Substitutions in a minibinder against molybdenum cofactor guanylyltransferase

The target is molybdenum cofactor guanylyltransferase from Qipengyuania, possibly a single domain of the protein, and the binder is a helical miniprotein of 65 residues.

Target sequence: MLVAVLAGGEGRRIGGSKPQRLLAGETLLERALATVRYWDKKPVVVTRYDLPDTGCETIRDRSGIEGPLAGLAAAFDHARETEAACLLLLACDMPFLPGDVPERLAWMVDGGANCAMARSGGRDIPVCSMWSVAALGRALPQYLEGEDRSLFGLANMLNYVTVQWDAGEGDPFFNINTPEDLAEAGERLG

Starting binder: SRYFNILYEVGENLSPKALASKKVVRLARRLINEYIDAGEMTDDEIIAEVTRQLKALLAKLEAAQ

Co-folded model of the target and the binder:
Amino acid sequence: MLVAVLAGGEGRRIGGSKPQRLLAGETLLERALATVRYWDKKPVVVTRYDLPDTGCETIRDRSGIEGPLAGLAAAFDHARETEAACLLLLACDMPFLPGDVPERLAWMVDGGANCAMARSGGRDIPVCSMWSVAALGRALPQYLEGEDRSLFGLANMLNYVTVQWDAGEGDPFFNINTPEDLAEAGERLG
Amino acid sequence: SRYFNILYEVGENLSPKALASKKVVRLARRLINEYIDAGEMTDDEIIAEVTRQLKALLAKLEAAQ
């Protein structure tokens, strides 16, 4: 299993450089990497920009593609080179991810799904998703011939399945996009 | 699909360790497809029977360690 953490967002609404924004004394990227390590997985960081030393393997996103698909495409290339069968794609803006994310998504992909996407509160979360590397190899070249660059478009082409988490004490997939979101996340920690 | 809906519900009855087992998921796929193809069971009956057989496999694998 390759675990790819996307570190490419500019974060215009949060004042720039989203992966480097601080939440309770840690950057969002540092927290995401700590979460993956807590899952007993080894993260790979995918970035368009130079970053401070992450302490883990870092690769560049694929040029000529807009949005998080650029990161998925680069992670796919890396997964093939390292002979990984599955690829878990994660944004760094969700600081409260559940501990069972990799296992529950892997159950569906190992069970034959081409893509399994996290779902919470009636929304599907394309930046918490697991992909069959073999299925990506068959679909990604054809997908790139078209004009759509969304993760949803590719996931729909692959007939993705969802894995539901209930909110409980709050949305475990709460994502940080604005200063208000960052403040809300700080209160939840606090 | 009916298959993925059943697979999902079977997984909800398993521990994280079981969800990570390649032997467990391979048996789940085989059993679910067999029972769907036979056409004699409801989804709930398939979920219950597949879960029972997977837990038996898990007990067997743990005893062999």

The site on the target comprises a helical stretch with Glu103, Arg104, Trp107, Met108, Asp110 and Gly111, the loop residues Asp100, Gly112 and Ala113, and a strand from Val161 to Gln164. All structures and binding changes described here are computational predictions, not experimental observations.

Each variant is made from the running best, initially the starting binder, and compared with it. Substitutions are always in the binder.

1. What does Pro16→Leu do in the binder's second helix? Predicted affinity is lower. The proline only grazes the target's Glu103, and with leucine the binder cannot be placed reliably, so no new contacts can be read. Proline's rigid ring may help shape this part of the chain. The starting binder remains the running best.

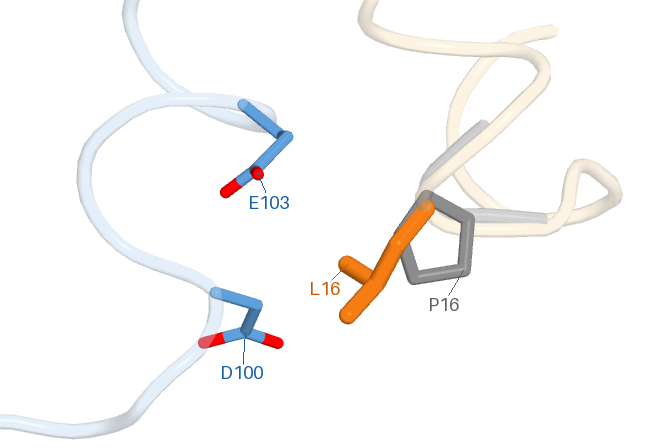
Pro16→Leu near the target's Asp100 and Glu103, with the old side chain in gray, the new one in orange and target residues in blue. The close-ups each come from a single predicted structure, whose polar contacts are dashed; the text counts only contacts that most of the models share.

2. How does Leu19→Glu, also in the second helix, fare? It is expected to reduce affinity. Leucine lies against the target's Glu103, Arg104 and Trp107, where it can cover both the indole ring and the nonpolar stems of the charged side chains. The variant's position on the target is uncertain, but losing that snug cover is a plausible cost. Leucine stays.

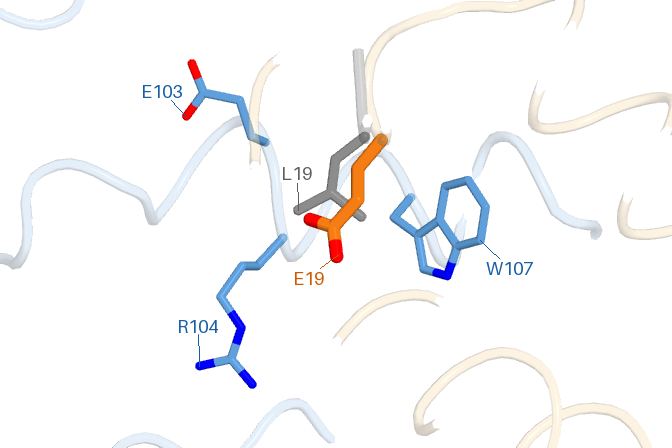
Leu19→Glu laid onto the earlier design's pose, with the target's Glu103, Arg104 and Trp107.

3. What follows from Val10→Leu in the first helix? Predicted affinity is much lower. Valine just brushes the target's Trp107, and the leucine variant has no dependable binding geometry. The longer side chain may crowd its neighbors, though no contacts are available to confirm this. Valine is retained.

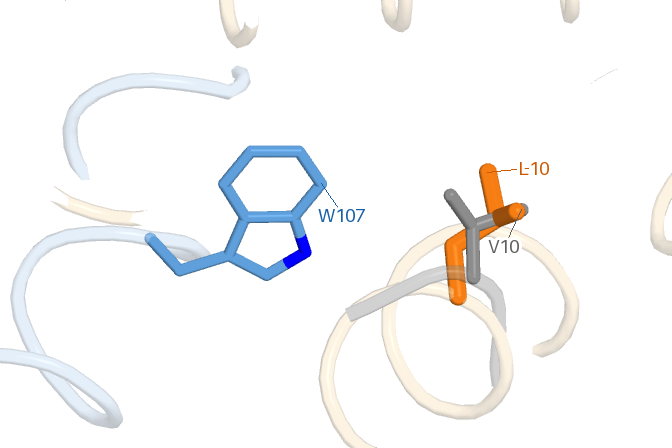
Val10→Leu laid onto the earlier design's pose, beside the target's Trp107.

4. What is the effect of Leu19→Gln? This substitution is expected to reduce affinity sharply, and it is discarded. Leucine's contacts with the target's Glu103, Arg104 and Trp107 give way to an uncertain arrangement. Since neutral glutamine also does poorly, glutamate's charge is unlikely to be the whole explanation at this position.

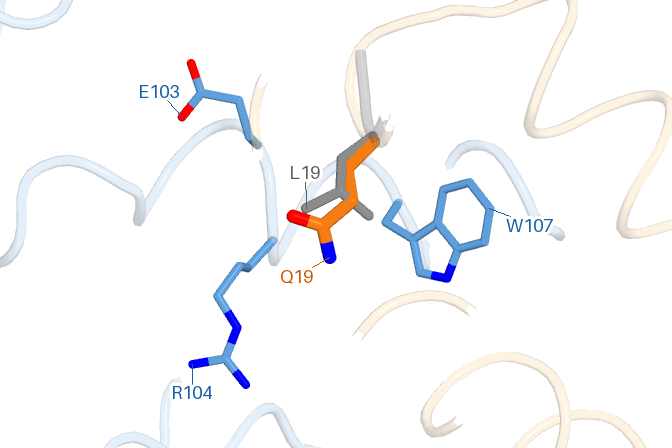
Leu19→Gln with the target's Glu103, Arg104 and Trp107.

5. How does the design respond to Leu14→Phe, in the loop after the first helix? Predicted affinity is much higher. Leucine rests against the target's Trp107, whereas phenylalanine makes no consistent contact with the target. Meanwhile, the binder's Pro16 comes to lie against the target's Asp100. The ring may help indirectly by repositioning the loop and second helix, although the contacts hardly explain so large a gain. This variant becomes the running best.

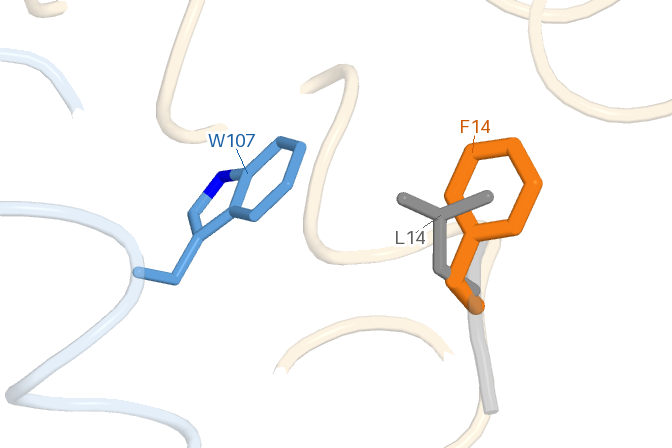
Leu14→Phe near the target's Trp107.

6. What happens with Asn13→Gly at the end of the first helix? Predicted affinity is far lower. Asparagine has no lasting contact with the target, yet without it the binder's placement becomes unreliable. Glycine's flexibility could loosen the turn into the following loop, but the contacts give no explanation. Asparagine stays.

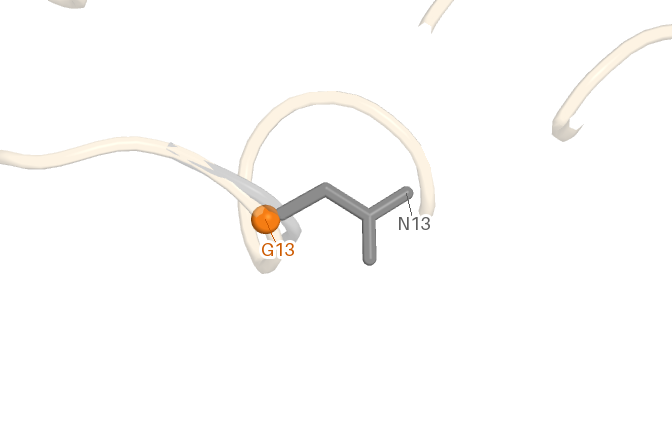
Asn13→Gly, with no target residue close enough to be drawn.

7. Where does Leu19→Met leave the design? It is expected to reduce affinity greatly and is not kept. No trustworthy arrangement replaces leucine's fit against the target's Glu103, Arg104 and Trp107. Methionine is hydrophobic but unbranched and more flexible, which suggests that this position needs leucine's shape as well as its nonpolar character.

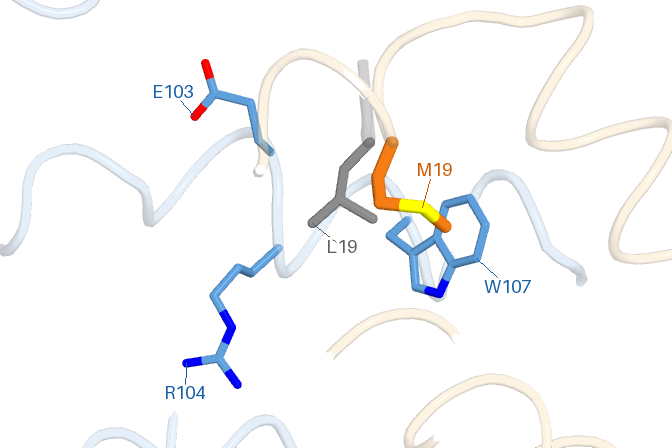
Leu19→Met laid onto the earlier design's pose, with the target's Glu103, Arg104 and Trp107.

8. What does Glu12→Pro do late in the first helix? Predicted affinity is much lower. Glutamate forms a salt bridge with the target's Arg104, while proline makes no stable contact. The binder's Tyr8 also loses its hydrogen bond to that arginine. Proline removes the complementary charge and, lacking a backbone NH, may distort the helix too. Glutamate is retained.

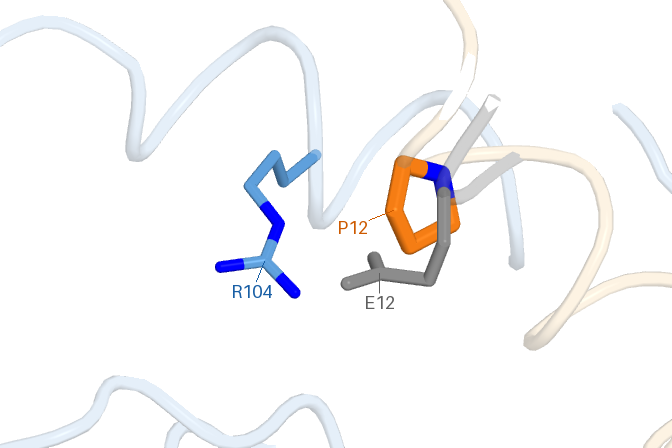
Glu12→Pro beside the target's Arg104.

9. How does Leu54→Ala in the fourth helix fare? It is expected to enhance affinity. Leucine has only a glancing contact with the target's Trp107, and alanine has no regular one. The binder's Val10 now settles against Trp107, while its Arg29 loses a hydrogen bond to the backbone of the target's Asp110. A smaller side chain may give the helices room to close around the tryptophan. The running best now carries Leu14→Phe/Leu54→Ala.

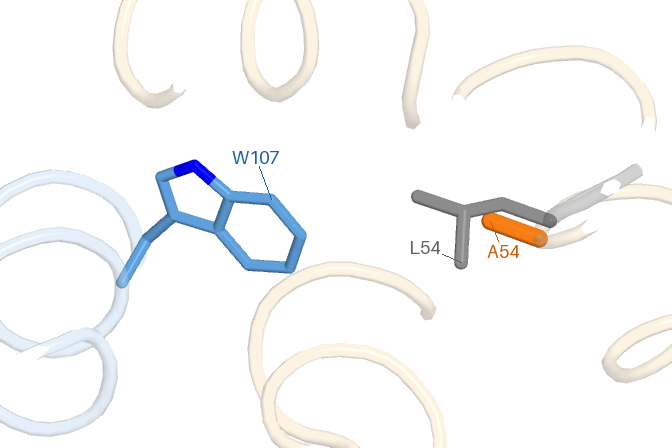
Leu54→Ala near the target's Trp107.

10. What comes of Tyr8→Met in the first helix? Predicted affinity is far lower. Tyrosine lies against the target's Met108 and Val163 and hydrogen-bonds to Arg104 and the backbone of Gln164. Methionine keeps only the Met108 contact. A ring with a polar tip appears well suited to spanning the target's helix and strand, and tyrosine stays.

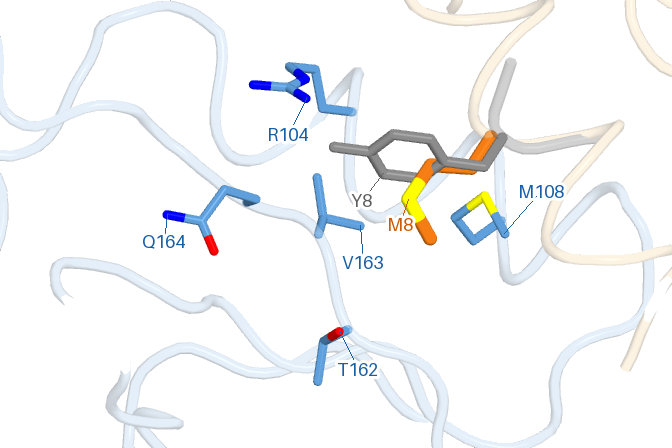
Tyr8→Met with the target's Arg104, Met108, Thr162, Val163 and Gln164.

11. What about Phe4→Met, one helical turn earlier? This variant is expected to reduce affinity considerably. Phenylalanine covers a patch formed by the target's Met108, Gly112, Ala113 and Val161. Methionine still meets Gly112 and Ala113 but loses the larger hydrophobic partners, probably because a slim chain cannot cover the same area as a ring. Phenylalanine is retained.

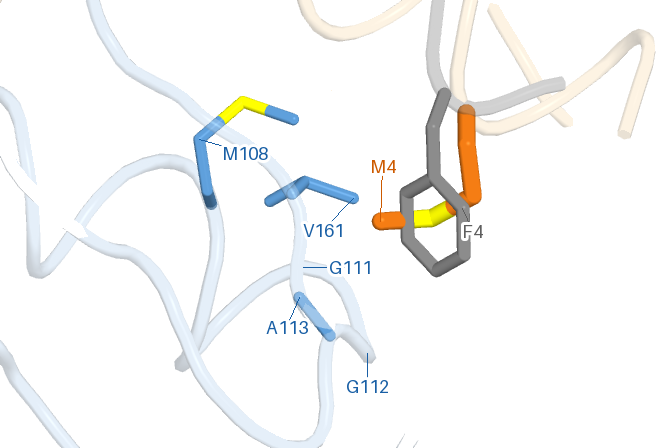
Phe4→Met with the target's Met108, Gly111, Gly112, Ala113 and Val161.

12. What is the effect of Lys60→Glu in the fourth helix? Predicted affinity is much lower, although neither side chain makes a persistent contact with the target. The interface shifts elsewhere: the binder's Pro16 leaves the target's Asp100 and Glu103, and its Leu19 leaves Arg104. In exchange, the binder's Phe14 meets Trp107, and its Arg29 meets Trp107 and Asp110. The charge reversal may disturb the helical bundle or be unfavorable toward an acidic site, but the contacts do not settle the cause. Lysine stays.

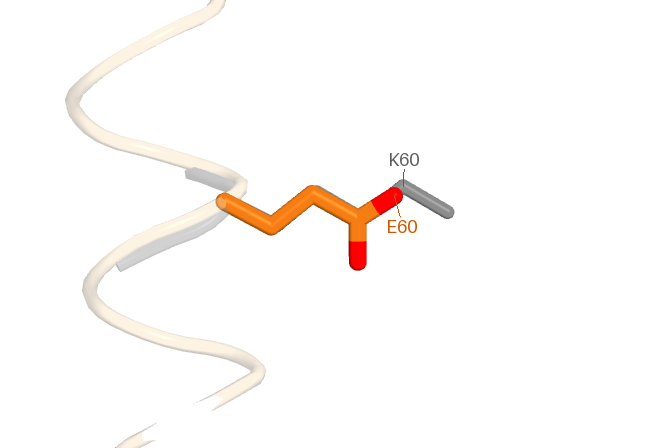
Lys60→Glu with the old binder laid onto the new pose and no target residue close enough to be drawn.

13. How does the design respond to Leu19→Phe? The substitution is expected to reduce affinity and is set aside. Phenylalanine preserves leucine's contacts with the target's Glu103 and Trp107 but loses the one with Arg104. Together with the glutamate, glutamine and methionine variants, this suggests a space that fits leucine's compact, branched shape particularly well.

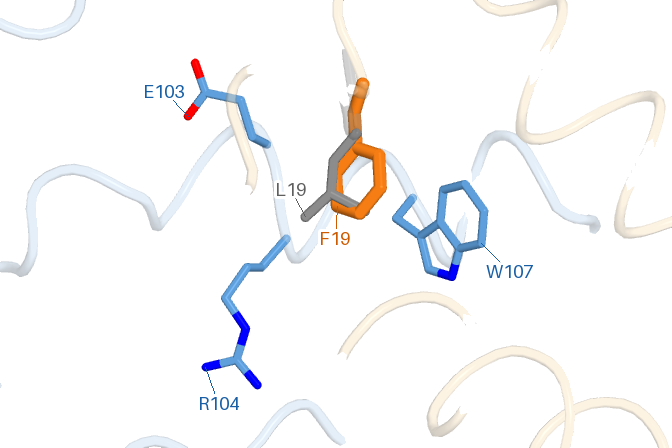
Leu19→Phe with the target's Glu103, Arg104 and Trp107.

14. What follows from Leu7→Val in the first helix? Predicted affinity is far lower. Both residues hydrogen-bond through their backbone to the target's Trp107 and lie against Trp107 and Met108, but only leucine reaches Gly111. The shorter valine probably leaves a gap over that glycine, and it is also less favorable in a helix. Leucine is retained.

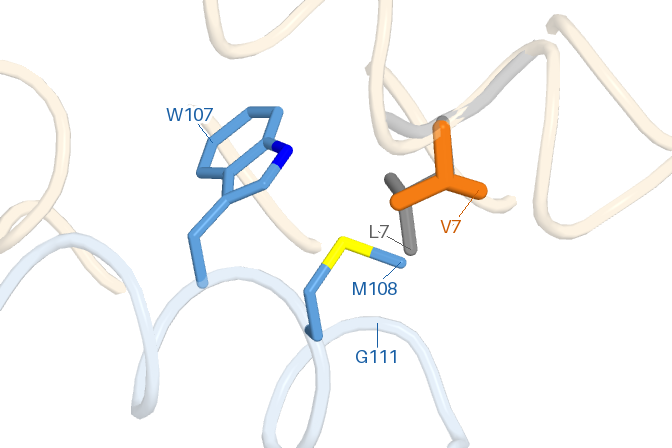
Leu7→Val with the target's Trp107, Met108 and Gly111.

15. What does Gly11→Ser do in the same helix? It is expected to reduce affinity. Glycine is only marginally in touch with the target's Trp107, whereas serine presses against it. An added contact need not help: even a small polar side chain may crowd the indole or bury a hydroxyl without a partner. Glycine stays.

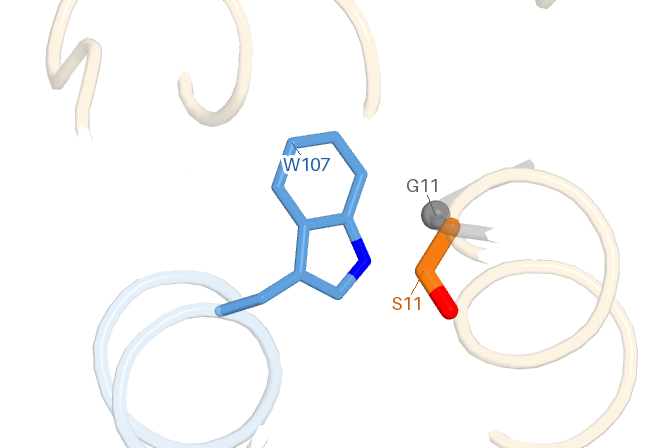
Gly11→Ser beside the target's Trp107.

16. What happens with Tyr3→Gly near the binder's N-terminus? Predicted affinity is much lower. Tyrosine hydrogen-bonds to the backbone of the target's Gly111, and glycine holds no contact in its place. The salt bridge between the binder's Lys22 and the target's Asp110 also disappears. Tyrosine may therefore steady this whole edge of the interface, and glycine could weaken the helix as well. The substitution is dropped.

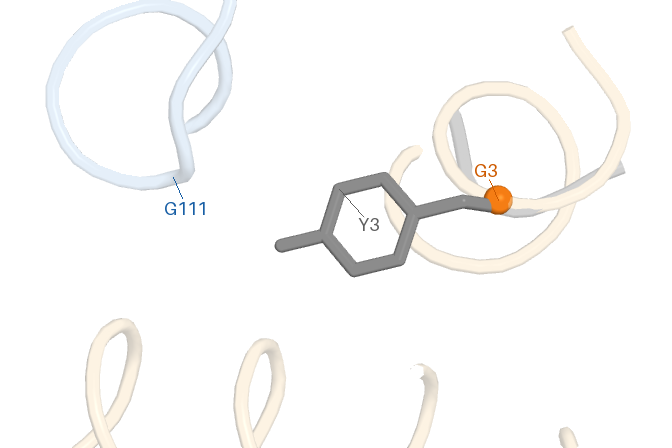
Tyr3→Gly near the target's Gly111.

17. How does Leu58→Phe in the fourth helix fare? Predicted affinity is higher. Neither residue keeps in contact with the target, but the binder's Phe14 now rests against the target's Trp107, while its Pro16 moves off Asp100. The larger ring may adjust the binder's internal packing and nudge the loop toward the tryptophan. This variant becomes the running best.

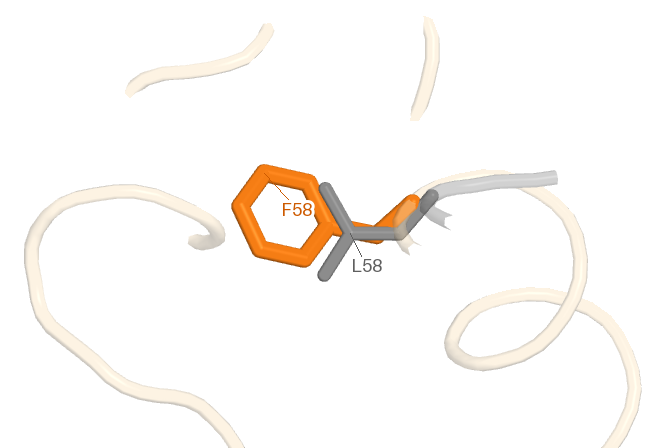
Leu58→Phe, with no target residue close enough to be drawn.

18. What comes of Lys22→Glu in the third helix? It is expected to reduce affinity substantially. Lysine lies along the target's Asp110 and forms a salt bridge with it, whereas glutamate makes no lasting contact with the target. Replacing an attractive charge pair with like charges is the probable cause. Lysine is retained.

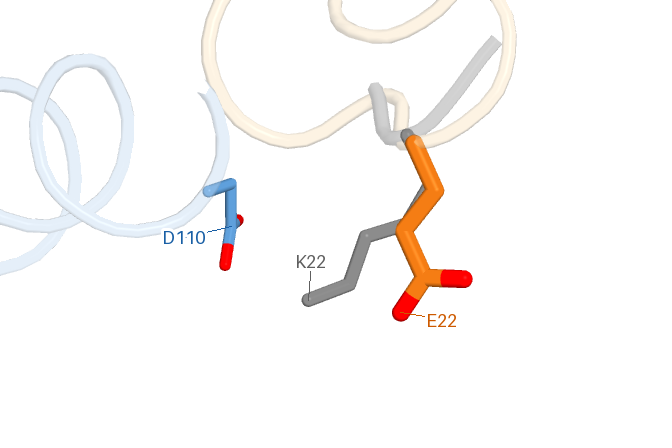
Lys22→Glu beside the target's Asp110.

The best design overall carries Leu14→Phe/Leu54→Ala/Leu58→Phe. Its predicted affinity is much higher than that of the starting binder, and its interface is modelled with confidence.

Final binder: SRYFNILYEVGENFSPKALASKKVVRLARRLINEYIDAGEMTDDEIIAEVTRQAKALFAKLEAAQ

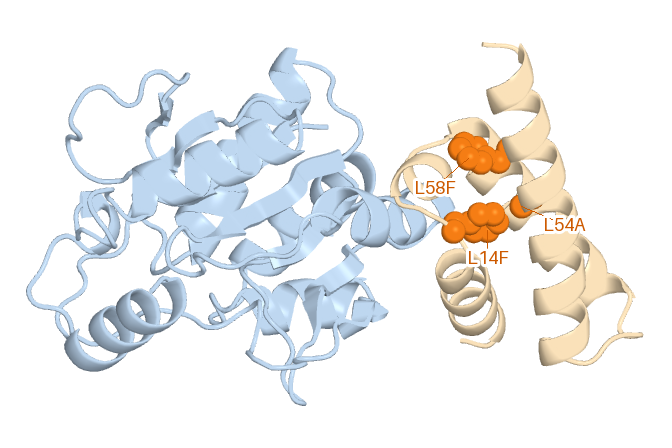
The final complex, with the target in pale blue, the binder in pale orange and the side chains that differ from the start as orange spheres.

The predictions favor a close nonpolar enclosure for the target's Trp107, supplied by the binder's Leu7, Val10, Phe14, Leu19, Val24, Val25 and Ala28. Shape appears to matter as much as hydrophobicity: leucine is preferred to the alternatives tried at positions 7 and 19, valine to leucine at 10, and glycine to serine at 11. Aromatic residues on the binder's first helix extend the interface. Phe4 covers the patch around the target's Met108 and Val161, Tyr8 links Arg104 to the strand, and Tyr3 hydrogen-bonds to the Gly111 backbone. At the edges, the predictions favor complementary charges, with the binder's Glu12 facing the target's Arg104 and its Lys22 facing Asp110.

Positions with little direct contact also count. The predictions favor phenylalanine at binder positions 14 and 58 and alanine at 54, probably for how they arrange the binder around Trp107, and they favor keeping Asn13, Pro16 and Lys60. They disfavor trading the first helix's aromatic rings for slimmer residues, crowding the tryptophan, putting proline at position 12, and replacing the lysine at 22 or 60 with glutamate.